The target is a ferritin/DPS domain-containing protein, from a family known for storing iron.

Target sequence: MIPTKPKSSSKSSTDTLQSLTGNLTLLYIKAKNYHWNTTGPNFYGDHHTFDGIQDGALDWIDTVGERIRALQQGICACAAAYLEDAWFPEGDFELDAEGMKADMVKTLDCISAHIMDMIKSGEFDEVTSNILQDLCAFIDKQNYFVRSSL

The site centres on a loop running from A86 to D96, where the hydrophobic W87, F88, P89 and L95 mingle with the acidic E90, D92, E94 and D96. Beside it lies a helical surface stretching from E98 to H114. The binder is a 92-residue miniprotein that meets this site with its second and third helices.

Starting binder: GLSEEEKKRLEEGYKYIEAALETLKRRGKKEFKLKNLKSYLEFAIEYILKKKPSEKYAKRKARSILLEFGVKKYLTKEELEKAVEEIVKAVR

This is the structural model for those sequences.
Amino acid sequence: MIPTKPKSSSKSSTDTLQSLTGNLTLLYIKAKNYHWNTTGPNFYGDHHTFDGIQDGALDWIDTVGERIRALQQGICACAAAYLEDAWFPEGDFELDAEGMKADMVKTLDCISAHIMDMIKSGEFDEVTSNILQDLCAFIDKQNYFVRSSL
Amino acid sequence: GLSEEEKKRLEEGYKYIEAALETLKRRGKKEFKLKNLKSYLEFAIEYILKKKPSEKYAKRKARSILLEFGVKKYLTKEELEKAVEEIVKAVR
């Protein structure tokens, strides 16, 4: 019997997926923050733009988290660990609507770049890589919506 | 557009950001965190220059970004406050 081990089951690649679930959770929270707190003449559009990011991020958290479980790895749903591994700062509800959107653009840019680095690393099996590609497309599409509303 | 004076103030702010990043880099902070920190500090000073918020808010914004990127492991309290003062003063 030849023992084999999927590439994505390595400790390093699983830790990276764990970090991604945390950062998607932080994105969800930032989007909800801005969904609640945005004001001004473009309120309706901005409110729904942030809502779309919030809702999509929630679904993607589940997809990535369940992928970790499908790879037979444990997953930590641990808020303190998420903040420790954060790639971007928390939302600032004192920003005006333009500032909230500019912050969201930078947040989505940061996440997109990190996911692209993960894809290019070659550390993940093809199924996990496909999930990352679809996620990156979602992030980039949301970023296009936010940029277009600035 | 930015006035010539505003462009010069942003350039000065960028210099103070780079100085803080160089100190953090010498003290071992991870490069990917420094890239993200740079981006967010640049966002902050651009926002401060354009919207002209209170000095209290401007300092809190810059400090919050630095702290959320975990710089306390690398900077003393005095160094953190100096960086905050220099960055904010440049664009106010």

All structures and binding outcomes here come from computation, not measurement. Each variant is built on, and compared with, the best binder so far, called the working design. Substitutions are always in the binder.

Would you estimate that S39N and F69L together improve, impair or maintain binding?

Prediction: They likely impair it severely. In the starting binder, S39 on helix 2 hydrogen-bonds to the target's K106, and F69 on helix 3 rests against the target's W87 and P89. The variant cannot be placed reliably on the target. Leucine may cover the loop less well than a flat ring, but either substitution could be responsible, and neither is kept.

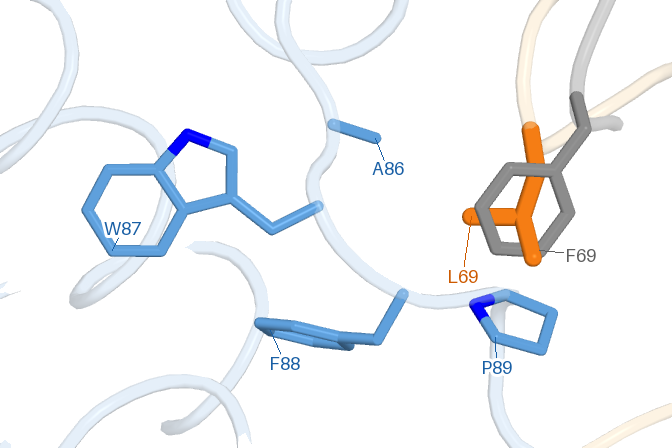
F69L beside the target's W87, F88 and P89, with the old side chain in gray, the new one in orange and target residues in blue. Here and below, any dashes link polar atoms that lie close in one sampled model; the text counts only contacts that most of the models share.

What verdict would you give F32Y with Y40F for binding the target?

Prediction: Favourable; binding goes up. Both sit on helix 2, and position 32 leans on the target's H114 with either ring. Y40 hydrogen-bonds to the target's K30, D103 and T107, whereas F40 gives up those bonds and nestles against F88, P89, K106 and T107. The binder's S39 also loses its bond to K106. Nonpolar packing may be worth more here than hydrogen bonds, though this pair cannot apportion the credit. Both substitutions enter the working design.

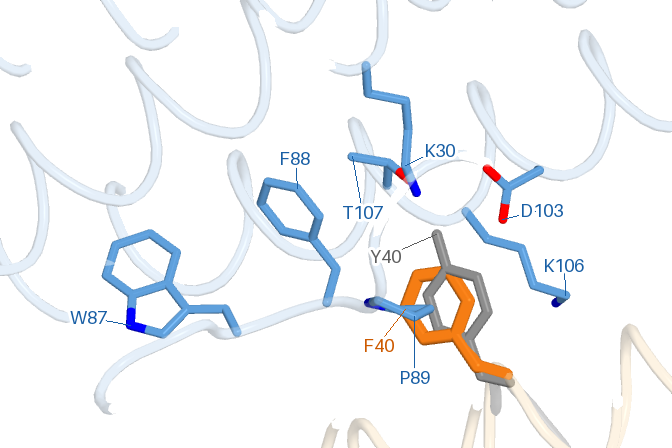
Y40F among the target's K30, F88, P89, D103, K106 and T107.

What's the binding outcome of F69Y?

Prediction: A large reduction. F69 lies across the target's W87, F88 and P89. Tyrosine gains a hydrogen bond to the backbone of W87 but keeps only the packing on P89. The new bond seems a poor exchange for broad hydrophobic contact, so F69 stays.

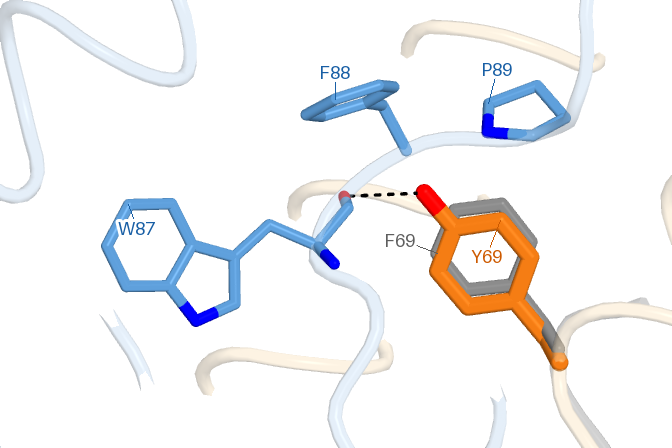
F69Y next to the target's W87, F88 and P89.

Is N36Q deleterious to binding of the target?

Prediction: Yes, strongly deleterious. N36, on helix 2, hydrogen-bonds to the backbone of the target's W87. Glutamine has the same amide on a longer arm, and it settles against the target's C110 and H114 instead, while the binder's F40 loses touch with T107. The backbone bond appears to need asparagine's shorter reach, and N36 is retained.

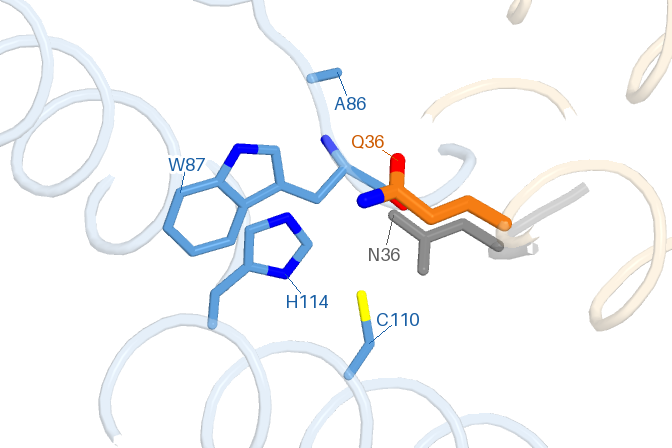
N36Q with the target's A86, W87, C110 and H114.

If E68K went into the binder, would the complex with the target be more or less stable?

Prediction: Much less stable. E68, on helix 3, sits against the target's P89 and E90 and hydrogen-bonds to the E90 backbone. Lysine might seem a natural partner for an acidic loop, but the binder shifts and K68 only grazes the target's L83.

In the new position, the binder's K33 and K35 form salt bridges with the target's E84 and D117. However, K33 and N36 lose their bonds to the loop backbone, and F40 leaves the target's K106. The new charge pairs apparently cannot replace the original fit, and the substitution is dropped.

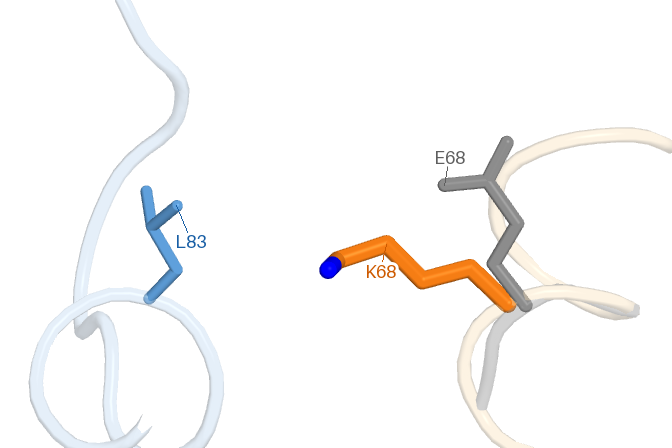
E68K near the target's L83, with the old binder overlaid on the new pose.

Is R60A likely to improve, impair or maintain binding?

Prediction: It likely maintains it. R60, on helix 3, forms a salt bridge with the target's E94, and alanine makes no lasting contact. Salt bridges exposed to water often contribute little, which may be the case here. With nothing gained, the working design keeps R60.

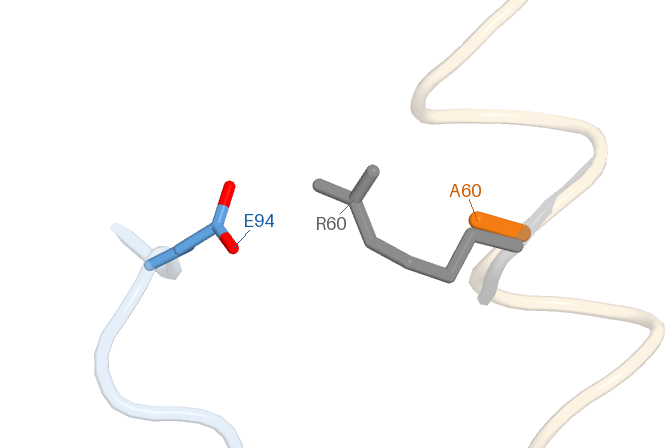
R60A opposite the target's E94.

What is your verdict on K51A combined with K61M?

Prediction: Unfavourable; binding goes down. K51, on helix 2, pairs with the target's D96 and E98, and alanine reaches neither. On helix 3, K61 trades a salt bridge with the target's D92 for methionine's faint contact with L95. The binder's R60 picks up D92, but its Y47 loses a hydrogen bond to the D96 backbone. Weaker anchoring around D96 is a plausible cause, although the two effects are entangled. Neither substitution is carried forward.

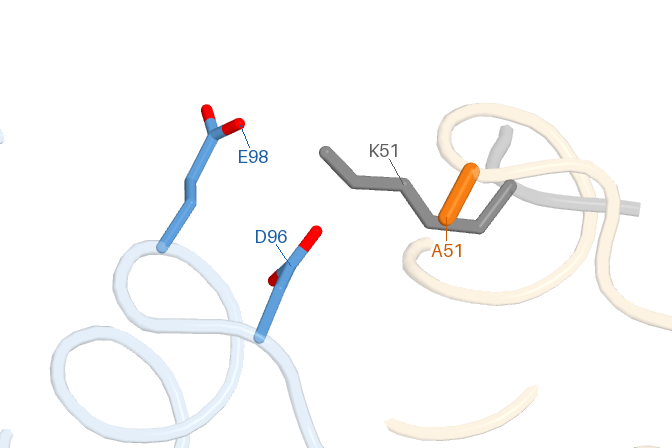
K51A facing the target's D96 and E98.

What does K61L do to binding?

Prediction: An improvement. The salt bridge with the target's D92 disappears, and leucine only brushes that residue, so the contacts do not explain the gain. Leucine may help by supporting the helix or by offering a less polar surface. The result also suggests that K51A, more than the loss of K61, hurt the previous variant. K61L joins the working design.

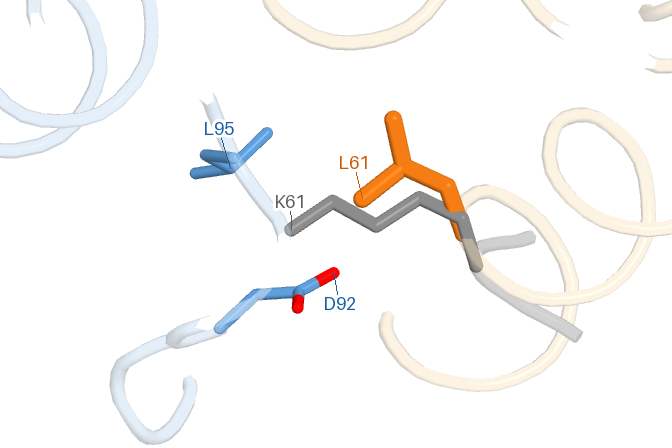
K61L near the target's D92 and L95.

Are F40Y and Y47F together deleterious to binding?

Prediction: Yes, highly deleterious. This pair adds a hydroxyl to one helix 2 ring and removes it from another. In the working design, F40 fits against the target's F88, P89, K106 and T107, while Y47 covers L95 and G99 and hydrogen-bonds to the D96 backbone. No dependable arrangement of the complex emerges for the variant, so the damage cannot be traced to either ring. Both stay as they were.

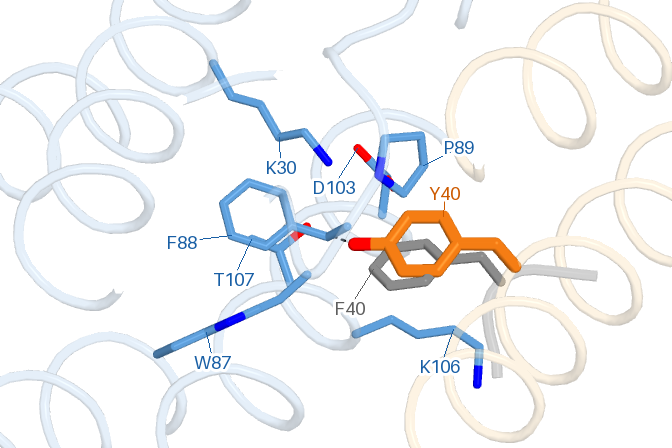
F40Y surrounded by the target's K30, F88, P89, D103, K106 and T107.

With F40Y and F43K in the binder, would the complex be more or less stable?

Prediction: Far less stable. F43, a helical turn from F40, spreads over the target's L95, G99, A102, D103 and K106. Lysine would put a charge on a largely nonpolar patch, close to the target's own K106. That could be costly, but the model finds no convincing placement, and F40Y may account for the loss too. The pair is set aside.

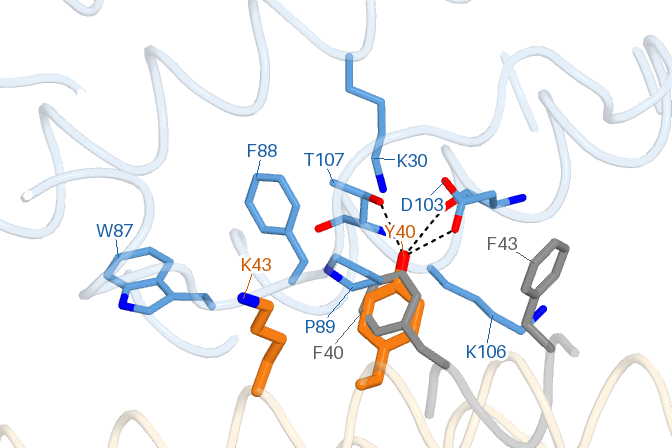
F40Y and F43K, shown with the target's F88, P89, D103, K106 and T107.

Do you expect Y47R to improve, impair or maintain binding?

Prediction: It likely impairs it badly. Arginine could in principle pair with the target's nearby acids, yet the variant has no well-defined position on the target. Y47's ring lies over the target's L95 and G99, where glycine's lack of a side chain allows a close approach. A flexible, charged residue probably cannot reproduce that fit together with the bond to the D96 backbone. Y47 remains.

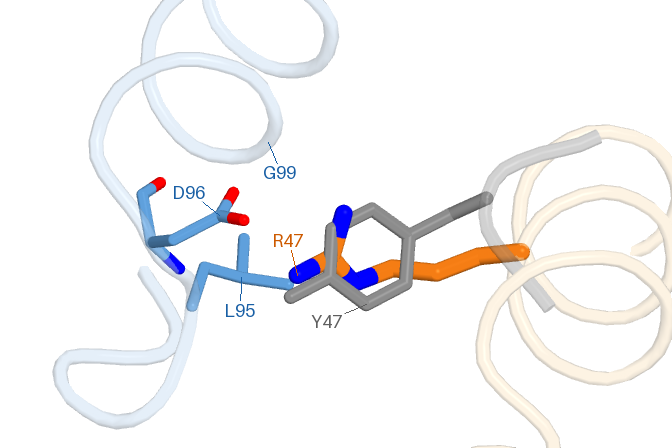
Y47R beside the target's L95, D96 and G99.

How would you judge F40D for binding the target?

Prediction: Very unfavourable; binding falls sharply. Aspartate replaces the ring between the target's F88, P89, K106 and T107 with a small, charged group, and the modelled complex becomes unreliable. Although the target's K30 and K106 are nearby, the lost packing and the cost of burying an acid near D103 probably outweigh any attraction. F40 is kept.

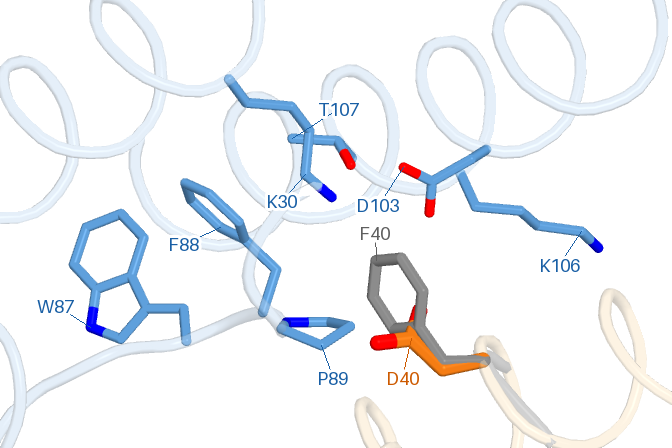
F40D overlaid on the earlier design's pose, among the target's K30, F88, P89, D103, K106 and T107.

What's the binding outcome of Y32F with F40Y?

Prediction: A large reduction. These substitutions restore the starting residues at both positions. F32 still touches the target's H114, and Y40 recovers its hydrogen bonds to K30, D103 and T107. Elsewhere, the binder's N36 loses a hydrogen bond that it makes to H114 in the working design, and its E68 comes close to the like-charged E90 of the target. The reversal is not adopted.

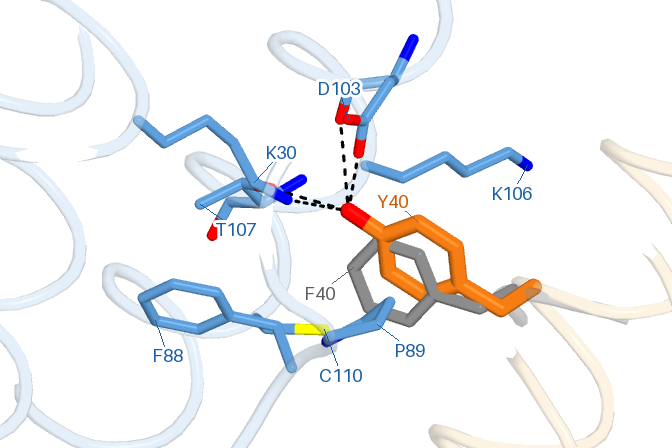
F40Y with the target's K30, F88, P89, D103, K106, T107 and C110.

Is F40L deleterious to binding?

Prediction: Yes, markedly so. Leucine keeps the position hydrophobic, but the model cannot settle on where the binder sits. Being smaller and branched, leucine probably fails to span the gap from the target's F88 and P89 to K106 and T107. Hydrophobicity alone seems insufficient, and F40 stays.

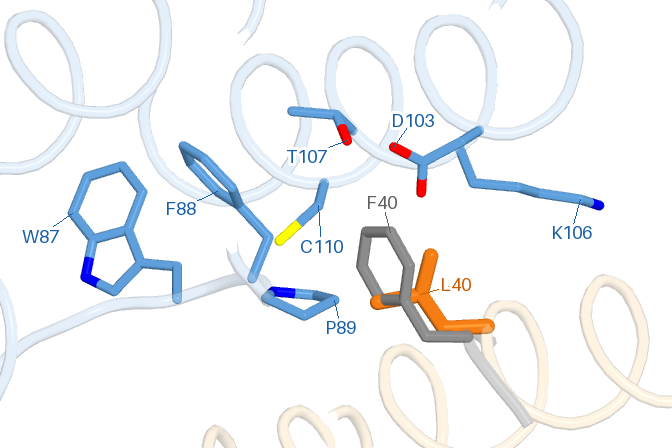
F40L between the target's F88 and P89 and its K106 and T107.

If F40Y went in alone, would the complex be more or less stable?

Prediction: Much less stable. Y40 again hydrogen-bonds to the target's K30, D103 and T107. Again the binder's N36 loses the target's H114, and its E68 approaches the target's E90. Since Y32 is unchanged, the added hydroxyl is enough to cause the predicted loss, perhaps because accommodating it disturbs the fit elsewhere.

This points to Y40F as a source of the earlier gain, and means that the pairs containing F40Y say little about Y47F, F43K or Y32F individually. The working design keeps phenylalanine.

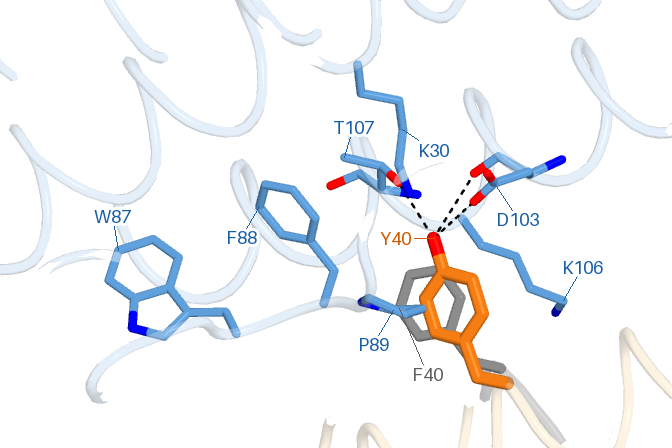
F40Y alongside the target's K30, W87, F88, P89, D103, K106 and T107.

Would Y47N with K50H improve, impair or maintain binding?

Prediction: They likely impair it greatly. Asparagine removes the ring over the target's L95 and G99. One turn along helix 2, the shorter and mostly uncharged histidine is a poor stand-in for K50's salt bridge with the target's E98. No trustworthy complex results. This fits a need for a ring at position 47, though K50H may share the blame, and both are discarded.

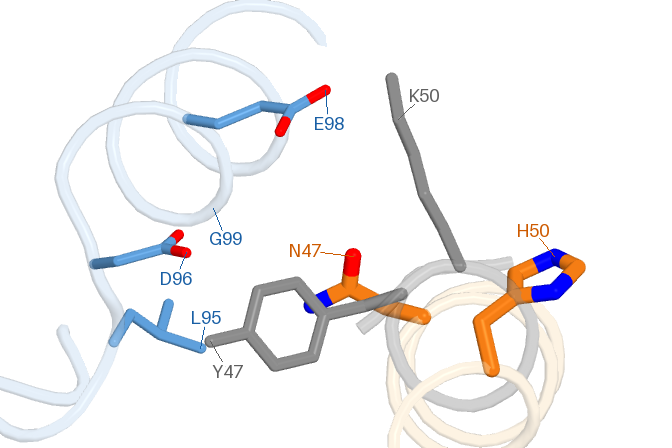
Y47N and K50H by the target's L95, D96, E98 and G99.

What verdict would you give E68D?

Prediction: Favourable; binding rises. Aspartate preserves the packing on the target's P89 and E90 and the hydrogen bond to the E90 backbone. The new contacts appear elsewhere, with the binder's I65 meeting P89 and its Y47 packing against D96. The shorter side chain may let the helices sit more snugly on the loop. E68D becomes part of the working design.

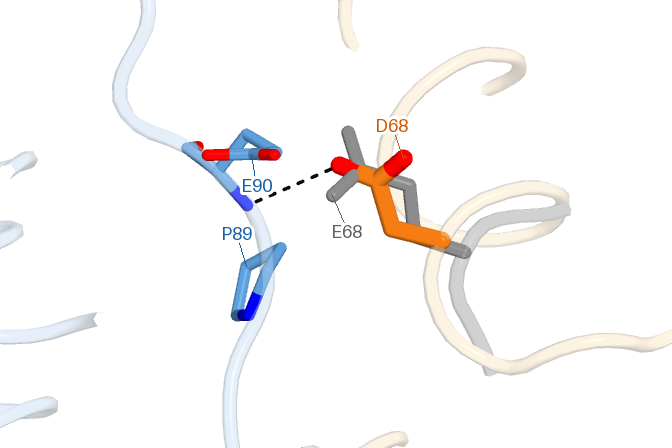
E68D against the target's P89 and E90.

What's the binding outcome of K50Q with D68N?

Prediction: A reduction. Each substitution removes a charge. Q50 makes only a glancing contact with the target's E98, where lysine formed a salt bridge, while N68 keeps aspartate's contacts with P89 and E90. The lost bridge is the more visible explanation, but a cost from D68N cannot be excluded. Neither is kept.

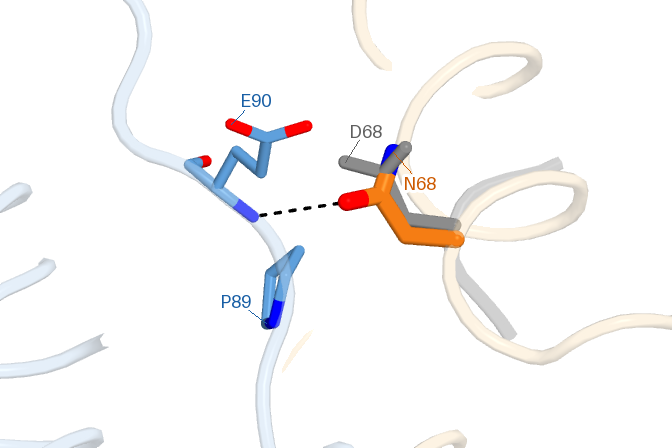
D68N at the target's P89 and E90.

The best design overall carries F32Y, Y40F, K61L and E68D. It is predicted to bind far better than the starting binder, with a confidently modelled interface in which L61 now rests on the target's L95.

Final binder: GLSEEEKKRLEEGYKYIEAALETLKRRGKKEYKLKNLKSFLEFAIEYILKKKPSEKYAKRLARSILLDFGVKKYLTKEELEKAVEEIVKAVR

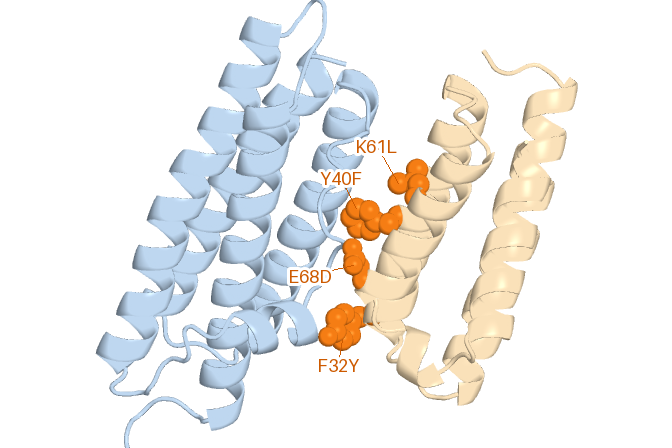
The whole final complex, with the target in pale blue, the binder in pale orange and the side chains that differ from the start as orange spheres.

For this target, the predictions favour a row of aromatic side chains on the binder. The clearest preference is phenylalanine at position 40, between the target's F88 and P89 and its K106 and T107, where tyrosine, leucine and aspartate all fare much worse. F69 suits the target's W87 to P89 stretch, and Y47 suits L95 and G99. F43 packs broadly and Y32 touches the target's H114, though neither was varied alone.

Around those rings, the predictions favour short polar side chains that bond to the loop backbone, with the binder's N36 reaching the target's W87 and its D68 reaching E90. Charge pairs vary in value. The binder's K50 and K51, facing the target's D96 and E98, look worth keeping, on evidence from paired substitutions only. R60 appears dispensable, and position 61 does better with leucine than lysine.

The changes to avoid, by these predictions, are a hydroxyl on ring 40 or 69, a longer side chain at 36, and a positive charge at 47 or 68. Even on this acidic site, close fit appears to count for more than added hydrogen bonds or salt bridges.